The target is an Hpt domain-containing protein from Burkholderia: MPRNISTLRPVPSDGRAQQVTDVVDAFRRLRGSVMRFIRVFSAATDDTLSALSLRDLLARLARDARAARFTRLSDLERAIGLARGLERTRDDVFSDAFSNDPAAMRDAVAALERVDVLLVGLCVEHVIERHTPASHPESAALC

The starting antibody Fv, numbered sequentially along each chain: VH: QITLKESGPTLVKPTQTLTLTCTFSGFSLTEPYSGVSWIRQPPGKALEWLASIWYDGIAMYNPSLKSRLTVTKDTSKNQVVLTMTNMDPVDTATYYCARVRGSSFDYWGQGTLVTVSS VL: DIQMTQSPSSLSTSVGDRVTITCRASQDIRNWLAWYQQKPGKAPKLLIYDASSLQSGVASRFSGSGSGTDFTFTISSLQPEDVATYFCQQYYKFPATFGQGTKLEIK

Folding the sequences together gives this model.
């Protein structure tokens, strides 16, 4: 059930709305990257994956990568652990702690984007290892 | 009080490897979201970001230099180390370390001039 | 890479004057832009972040504005201690990139 946006209290700062949007967008991009990485290992559909929480997506990615004997499994599991540490960020942007620390949202966006880059890099490296060098540009699109 | 200080050689020969250490106080890389970055400035030229490493151990590198750069941290010593291989006279610059928060650089070391010359 | 172009490259004006420096990004960087002051022989000092937010401990005569590609840094009333080079920096995409700088002098 979607949240009732009409019951949220107004934010007094003009910049806070943009900061919240930036965090939500970074979170959505991370979810998308995890979903695409899962599809590198399995035949899951977007409908099936879109129903999962980030926590469940990360657990699925770890399981599928382990089953596939992913060559950089320990690096992937570290990246998943970092992403798990950020999974509360969507709810936290509405907390008083975030509204009282102007750097906290920028920190959150930066942290989400760094983990996204790490996961995408692991995905691209894996896809390239399974394809000829001539397919590099199309391989990056899969992730 | 947050301070950072760069240390290492000031003269390197072409092809040698440069190793610089940033020692900082007033913050720790055990703190969430904290990070340390390396930025250089050739004489009379613009600043160039080289690398960053954060509390969680993630390191990021300028893509144009990535094959030559390594950044590591020693959290217990409040140190970050930059290694840059195959130095060339064009790499002559002042090298700074800085604290990164929200991807901007809020505290800087004094910098160390590194000259690459025969 | 996102290129940052500053203008003017140098500026000479009088104490008490309003100073305006511009920075243009080669693509939309939203408001993810910082301004730094660098005095000769010294490290940069962060003045403005997120295009318009004043860093703690920075004098209120410094301000920033803009979003997207066009940004402005303003000193409302120039003081003798403001003689320095000023740089913009984008942090919207890796790698972080800096403007070439604007050297500010007193007449």
């Amino acid at each position: 059930m979607p949240r009732n946006i009409s019951t949220l209290r107004p934010v007094p700062s003009d910049g806070r709305a943009q900061q919240v949007t930036d965090v939500v967008d970074a979170f959505r991009r991370l979810r998308g990257s995890v979903m695409r990485f899962i599809r590198v290992f399995s035949a899951a559909t977007d409908d099936t994956l879109s129903a999962l929480s980030l926590r469940d997506l990360l657990a699925r990615l770890a399981r599928d990568a382990r089953a596939a004997r992913f060559t950089r499994l320990s690096d992937l599991e570290r990246a998943i652990g970092l992403a798990r540490g950020l999974e509360r960020t969507r709810d936290d942007v509405f907390s008083d702690a975030f509204s009282n620390d102007p750097a906290a949202m920028r920190d959150a966006v930066a942290a989400l984007e760094r983990v996204d880059v790490l996961l995408v890099g692991l995905c691209v490296e894996h896809v390239i290892e399974r394809h000829t060098p001539a397919s590099h540009p199309e391989s990056a699109a899969l992730c | 009080q947050i301070t950072l200080k760069e240390s290492g050689p000031t003269l390197v020969k072409p092809t040698q490897t440069l190793t610089l250490t940033c020692t900082f106080s007033g913050f720790s890389l055990t703190e969430p979201y904290s990070g340390v970055s390396w930025i250089r400035q050739p004489p009379g030229k613009a600043l160039e970001w080289l690398a960053s490493i954060w509390y969680d151990g993630i390191a990021m590198y300028n893509p144009s230099l990535k094959s030559r750069l390594t950044v590591t941290k020693d959290t217990s010593k409040n140190q970050v180390v930059l290694t840059m291989t195959n130095m060339d006279p064009v790499d002559t610059a002042t090298y700074y370390c800085a604290r990164v928060r929200g991807s901007s650089f809020d505290y800087w070391g004094q910098g160390t001039l590194v000259t690459v010359s025969s | 890479d996102i290129q940052m172009t500053q203008s003017p490259s140098s500026l000479s004006t009088s104490v008490g004057d309003r100073v305006t420096i511009t920075c243009r990004a080669s693509q939309d960087i939203r408001n993810w832009l910082a301004w730094y002051q660098q005095k000769p022989g010294k490290a940069p000092k962060l003045l403005i972040y997120d295009a318009s937010s004043l860093q703690s401990g920075v004098a209120s005569r410094f301000s920033g504005s803009g979003s997207g590609t066009d940004f402005t840094f303003t000193i409302s009333s120039l003081q003798p201690e403001d003689v320095a080079t000023y740089f913009c920096q984008q942090y919207y995409k890796f790698p972080a990139t800096f403007g070439q700088g604007t050297k500010l002098e007193i007449k």

All structures and binding effects described here are computed predictions, not measurements.

Heavy-chain p.Ile58Met replaces a CDR-H2 side chain that rests against target Leu82, Arg114 and Leu118. Is it predicted to strengthen or weaken the complex? Weaken it, by a wide margin, so the starting design is kept. The mutant has no reliable placement on the target. Both residues are hydrophobic, which suggests that this patch needs the compact, branched shape of isoleucine more than methionine's flexible reach.

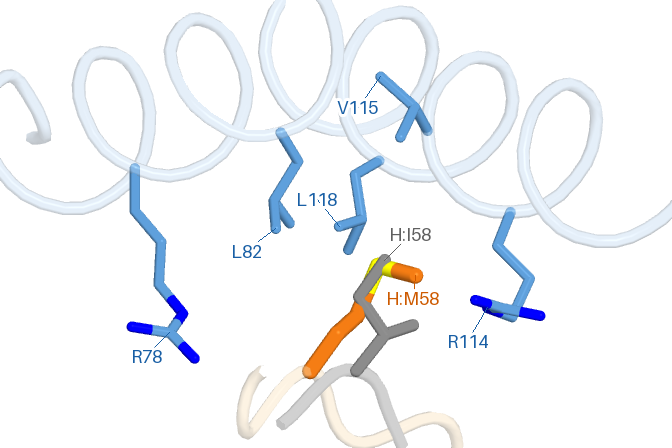
Heavy-chain p.Ile58Met is shown with the old side chain in gray, the new one in orange, and target residues including Leu82, Arg114 and Leu118 in blue. The close-ups each come from a single predicted structure, whose polar contacts are dashed; the discussion ignores those that don't recur across predictions.

Heavy-chain Arg101 forms a salt bridge with target Asp107, while light-chain Trp32 hydrogen-bonds to target Asp22 and lies against it and Val109. Up, down, or flat: where does predicted binding go with heavy-chain p.Arg101Asn/light-chain p.Trp32Asn? Far down, with no dependable bound structure. Asparagine supplies neither the charge nor the broad ring, and either loss could be responsible.

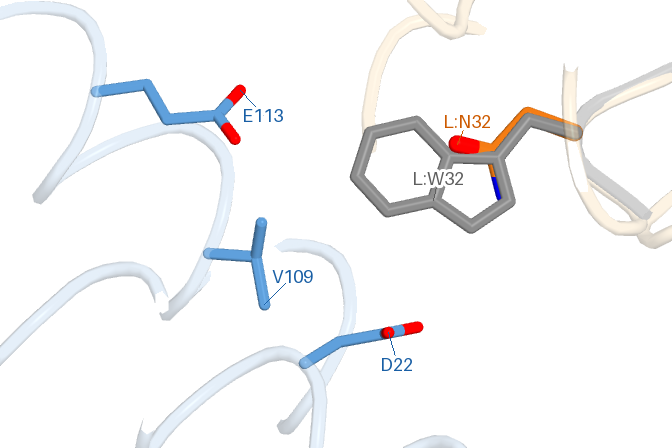
Light-chain p.Trp32Asn is overlaid on the earlier pose beside target Asp22, Val109 and Glu113.

Heavy-chain p.Arg101Ser/light-chain p.Tyr49Glu changes the same arginine and a framework tyrosine that leans on target Arg106. Is modelled binding preserved, improved, or reduced? Greatly reduced, and the binding position becomes uncertain. Glutamate could in principle pair with target Arg106, but any such attraction apparently cannot make up for losing both a ring and a salt bridge.

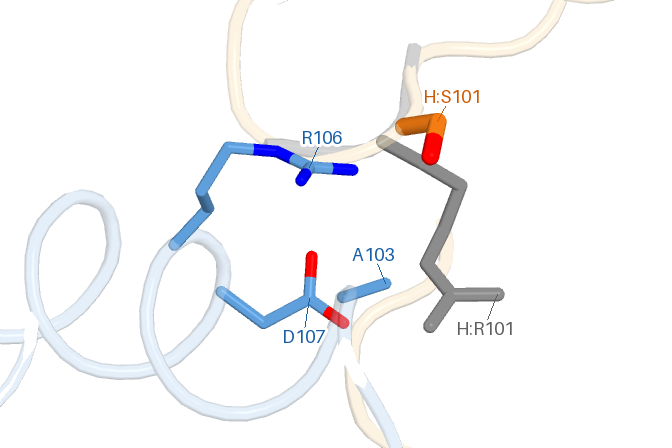
Heavy-chain p.Arg101Ser is overlaid on the earlier pose near target Ala103, Arg106 and Asp107.

Heavy-chain p.Arg101Lys exchanges the partner of target Asp107 for another positive residue. In which direction does it push predicted binding? Sharply downward, with no convincing docked arrangement. Charge alone thus seems insufficient here. Arginine reaches farther than lysine, and its flat guanidinium group can offer a carboxylate two hydrogen bonds at once.

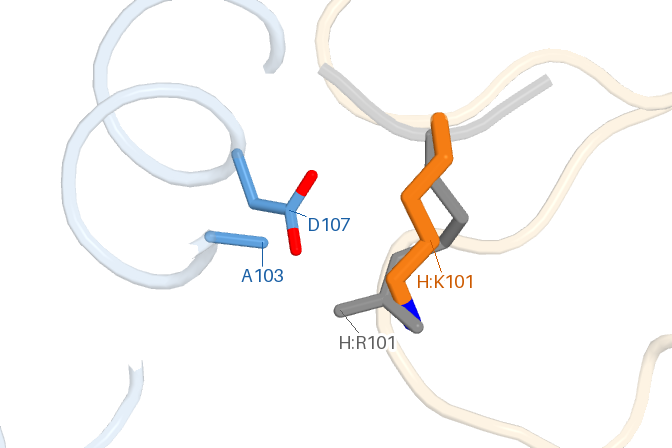
Heavy-chain p.Arg101Lys appears with target Ala103 and Asp107.

Heavy-chain p.Ile58Trp/p.Arg101Asn alters both the isoleucine against target Leu82, Arg114 and Leu118 and the arginine paired with target Asp107. Does it strengthen or weaken the modelled complex? It weakens it severely, leaving no trustworthy contacts to inspect. Tryptophan may be the wrong shape for the leucine patch, and asparagine lacks arginine's reach and charge, but their effects cannot be separated.

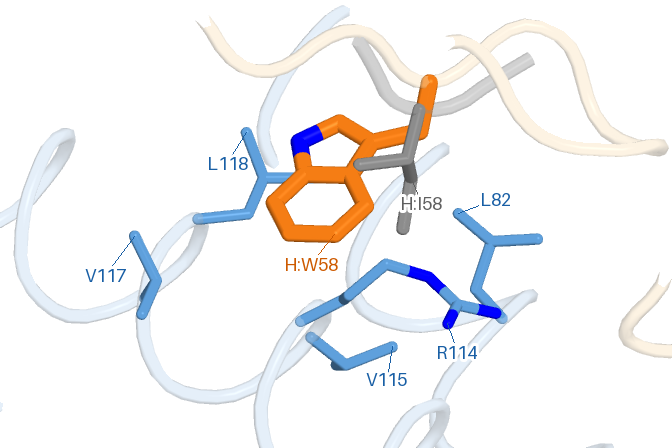
Heavy-chain p.Ile58Trp is superimposed on the earlier pose among target Leu82, Arg114, Val115 and Leu118.

Heavy-chain p.Arg101Glu/light-chain p.Tyr49Phe reverses the charge facing target Asp107 and removes the hydroxyl from the ring against target Arg106. Is computed binding up, down, or flat? Down, steeply, and the starting design remains the best design so far. No clear binding mode emerges. Repulsion between the glutamate and target Asp107 is plausible, although the missing hydroxyl may also contribute.

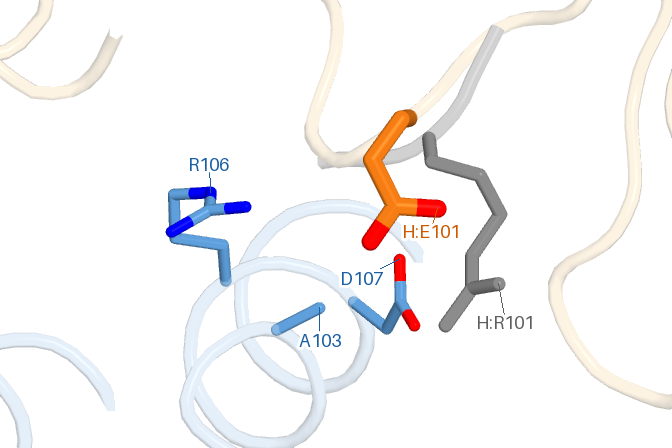
Heavy-chain p.Arg101Glu is placed on the earlier pose with target Ala103, Arg106 and Asp107.

In CDR-H2, heavy-chain Trp54 packs against target Arg114, which heavy-chain Tyr55 only grazes. Is predicted binding preserved, improved, or reduced following heavy-chain p.Trp54Phe/p.Tyr55Phe? Improved, and both substitutions are carried forward. Heavy-chain Phe54 keeps the packing, while Phe55 brushes target Ala111 and Arg114.

The antibody also shifts. Heavy-chain Tyr33 gains contact with target Ala108, heavy-chain Gly102 adds a backbone hydrogen bond to target Arg106, and light-chain Arg30 meets target Gln18. In exchange, heavy-chain Met60 leaves target Val117, heavy-chain Arg101 loses its bridge to target Asp107, and light-chain Trp32 loses its hydrogen bond to target Asp22. The trimmer rings may allow a better overall seating, but neither can be credited alone.

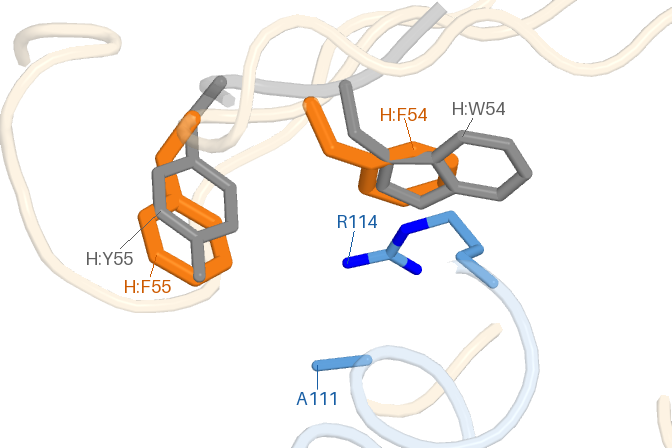
Heavy-chain p.Trp54Phe/p.Tyr55Phe is drawn beside target Ala111 and Arg114.

Heavy-chain Pro32, in CDR-H1, makes no consistent contact with the target. In which direction does p.Pro32Lys push expected binding? Strongly upward, making this mutant the best design so far. The lysine lightly touches target Gly85, Leu86 and Asp92. Such faint contacts do not fully explain so large a gain; attraction to the aspartate or release of proline's backbone constraint may help.

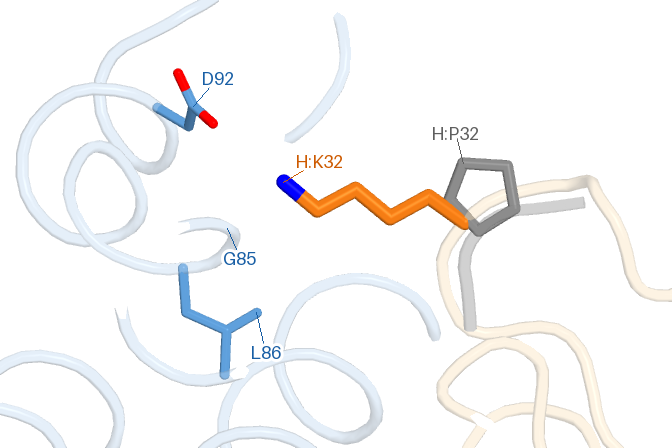
Heavy-chain p.Pro32Lys is shown with target Gly85, Leu86 and Asp92.

Heavy-chain Met60 now lies against target Arg114, whereas light-chain Phe94, in CDR-L3, has no lasting target contact. Does heavy-chain p.Met60Gln/light-chain p.Phe94Pro strengthen or weaken the predicted complex? It strengthens it, and both substitutions are kept. The glutamine still meets target Arg114 and the proline gains no steady partner, so the contacts leave the result unexplained. A polar neighbor may suit the arginine, or proline may stiffen the light-chain loop.

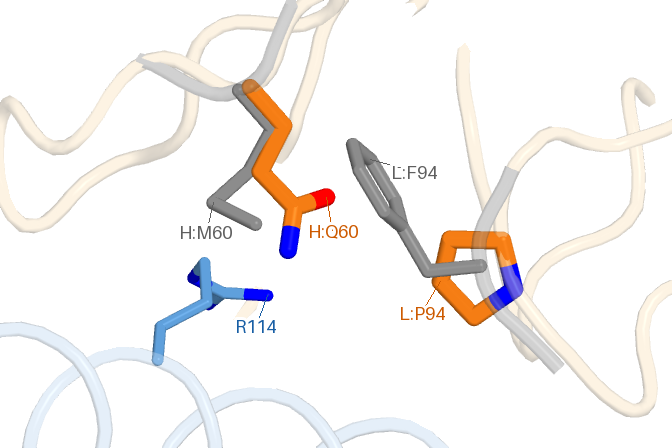
Heavy-chain p.Met60Gln/light-chain p.Phe94Pro appears with target Arg114.

In the best design so far, heavy-chain Phe54 rests on target Arg114, and heavy-chain Arg101 bridges to target Asp101 while contacting target Ala103. Up, down, or flat: how does heavy-chain p.Phe54Gln/p.Arg101Gln affect modelled binding? Far down. Heavy-chain Gln54 still packs against the arginine, but Gln101 only skims target Ala103 and Asp107. The lost salt bridge is a likely cost, possibly compounded by the missing ring.

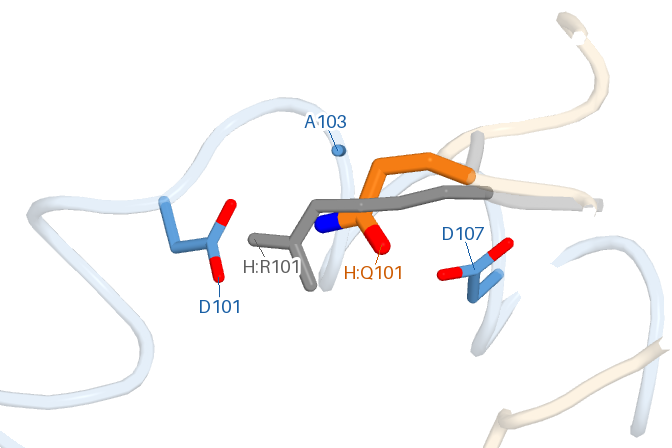
Heavy-chain p.Arg101Gln is drawn near target Asp101, Ala103 and Asp107.

Light-chain p.Trp32Arg replaces a CDR-L1 ring that now sits against target Arg106. Is computed binding preserved, improved, or reduced? Reduced, so tryptophan stays. The new arginine forms a salt bridge with target Asp22, but it also packs against target Arg106, bringing two positive charges together. That repulsion, along with the loss of the aromatic face, probably outweighs the added bridge.

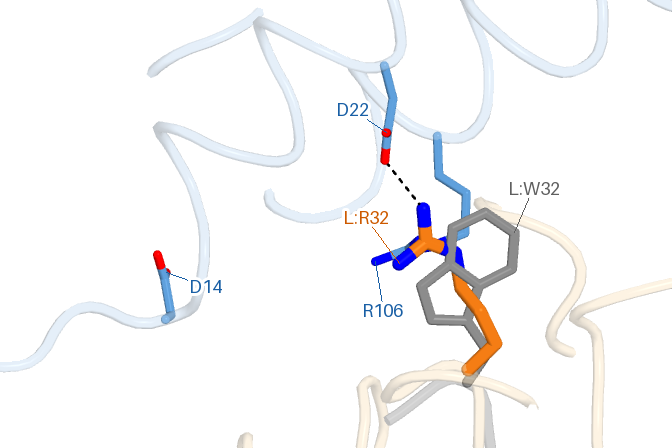
Light-chain p.Trp32Arg is shown among target Asp14, Asp22 and Arg106.

Heavy-chain Lys32 at this stage hydrogen-bonds to the backbone of target Gly85, and light-chain Tyr91 presses against target Arg106. In which direction does heavy-chain p.Lys32Asn/light-chain p.Tyr91Phe push predicted binding? Downward. The asparagine merely brushes target Asp107, the phenylalanine holds no steady contact, and heavy-chain Gly102 loses its backbone hydrogen bond to target Arg106. Lysine's length, tyrosine's hydroxyl, or both may help keep the loops seated.

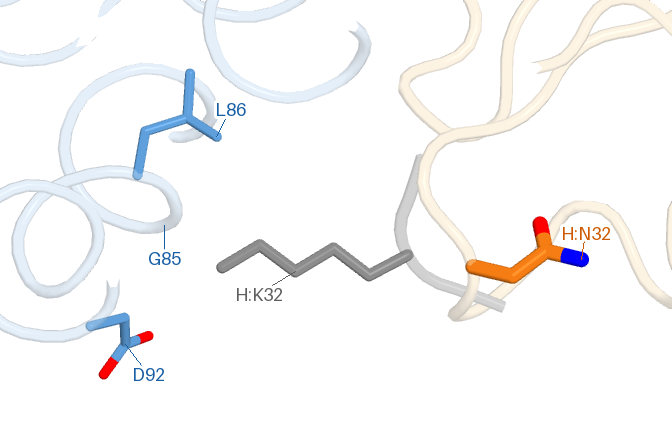
Heavy-chain p.Lys32Asn appears beside target Gly85, Leu86 and Asp92.

Heavy-chain p.Asp56Lys/light-chain p.Tyr91Trp changes an aspartate salt-bridged to target Arg114 and the tyrosine against target Arg106. Is it expected to strengthen or weaken the complex? Weaken it greatly, and the antibody can no longer be placed with confidence. Lysine would set a positive charge opposite target Arg114, and tryptophan might crowd target Arg106; either could account for the drop.

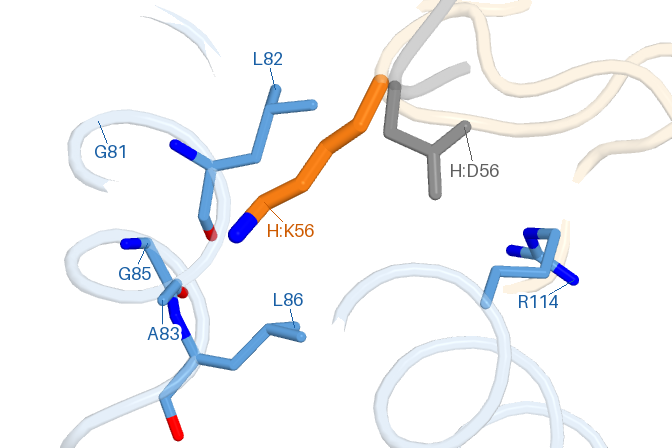
Heavy-chain p.Asp56Lys is overlaid on the earlier pose near target Leu82, Gly85, Leu86 and Arg114.

Heavy-chain Ser103, in CDR-H3, makes glancing contact with target Arg106, Asp107 and Ala110. Is predicted binding up, down, or flat with p.Ser103Asp? Down, by a large amount. The aspartate retains only a light touch on target Ala110, although heavy-chain Arg101 regains its bridge to target Asp107. A carboxylate here may be repelled by that same target aspartate, or may shed water without finding a partner.

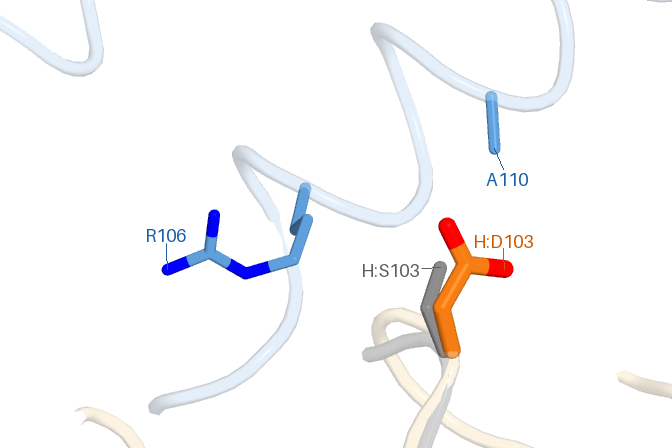
Heavy-chain p.Ser103Asp is drawn with target Arg106 and Ala110.

Heavy-chain p.Arg101Phe/p.Gly102Phe replaces the arginine that meets target Asp101 and Ala103 and the glycine whose backbone hydrogen-bonds to target Arg106 and Asp107. Is modelled binding preserved, improved, or reduced? Drastically reduced, with no credible bound arrangement. Phenylalanine cannot form the salt bridge, and a ring in place of glycine probably keeps the loop from approaching closely.

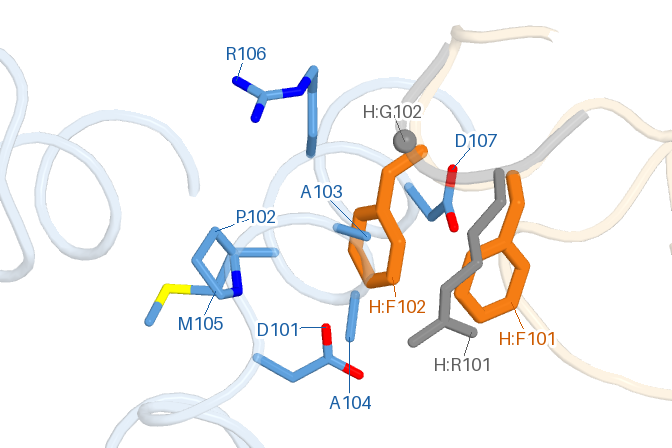
Heavy-chain p.Arg101Phe/p.Gly102Phe is superimposed on the earlier pose along target Asp101 through Asp107.

Heavy-chain p.Phe54Asp puts a negative charge where a ring lies against target Arg114. In which direction does it push computed binding? Downward, so phenylalanine is retained. The aspartate keeps the contact and even adds a salt bridge to that arginine. Since heavy-chain Asp56 already pairs with it, a second acid may add too little to repay the loss of the aromatic surface.

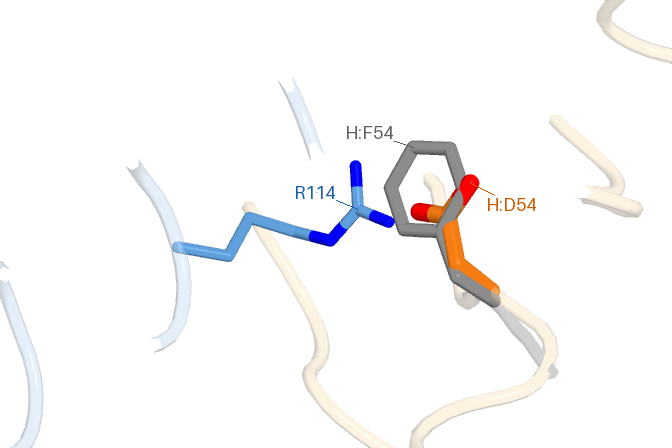
Heavy-chain p.Phe54Asp is shown next to target Arg114.

The best design overall combines heavy-chain p.Pro32Lys/p.Trp54Phe/p.Tyr55Phe/p.Met60Gln with light-chain p.Phe94Pro. It has a confidently modelled interface and ranks far above the start in predicted binding.

Its sequence is: VH: QITLKESGPTLVKPTQTLTLTCTFSGFSLTEKYSGVSWIRQPPGKALEWLASIFFDGIAQYNPSLKSRLTVTKDTSKNQVVLTMTNMDPVDTATYYCARVRGSSFDYWGQGTLVTVSS VL: DIQMTQSPSSLSTSVGDRVTITCRASQDIRNWLAWYQQKPGKAPKLLIYDASSLQSGVASRFSGSGSGTDFTFTISSLQPEDVATYFCQQYYKPPATFGQGTKLEIK

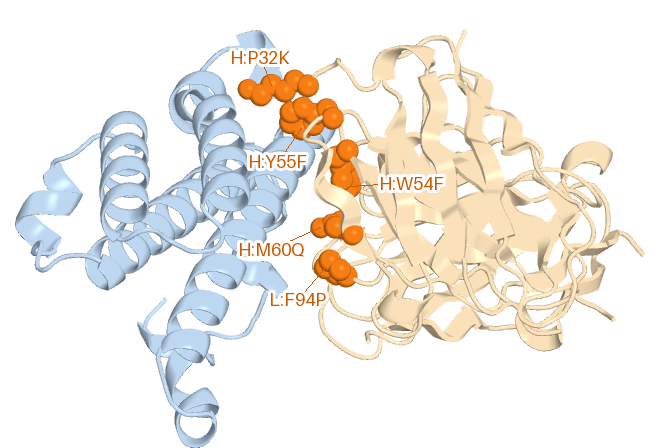
The whole final complex shows the target in pale blue, the antibody in pale orange, and the side chains that differ from the start as orange spheres.

Against this target, the predictions favor surrounding each of two target arginines with one acid and several uncharged neighbors. Target Arg114 pairs with heavy-chain Asp56 and is flanked by heavy-chain Phe54, Ile58 and Gln60, with the branched isoleucine also covering target Leu82, Val115 and Leu118. Target Arg106 pairs with light-chain Asp50 and meets the rings of light-chain Trp32 and Tyr91.

Elsewhere they favor long, positive side chains: heavy-chain Arg101 at target Asp101, and heavy-chain Lys32 reaching the backbone of target Gly85. Small heavy-chain Gly102 lets the backbone bond to target Arg106 and Asp107. Heavy-chain Phe55 and Tyr33 cover target Ala111, the tyrosine extending to target Phe98, Asp107 and Ala108, while light-chain Arg30 bridges to target Asp22. Heavy-chain Tyr33 and light-chain Arg30 and Asp50 are never varied, so their value is inferred from contacts alone.

The predictions disfavor methionine at heavy-chain 58, even lysine in place of heavy-chain Arg101, aspartate at heavy-chain 54 or 103, and arginine at light-chain 32. Paired substitutions also caution against a positive charge at heavy-chain 56 and bulk at heavy-chain 102. An added salt bridge is not enough to raise predicted binding when it comes with a lost ring or a like charge nearby.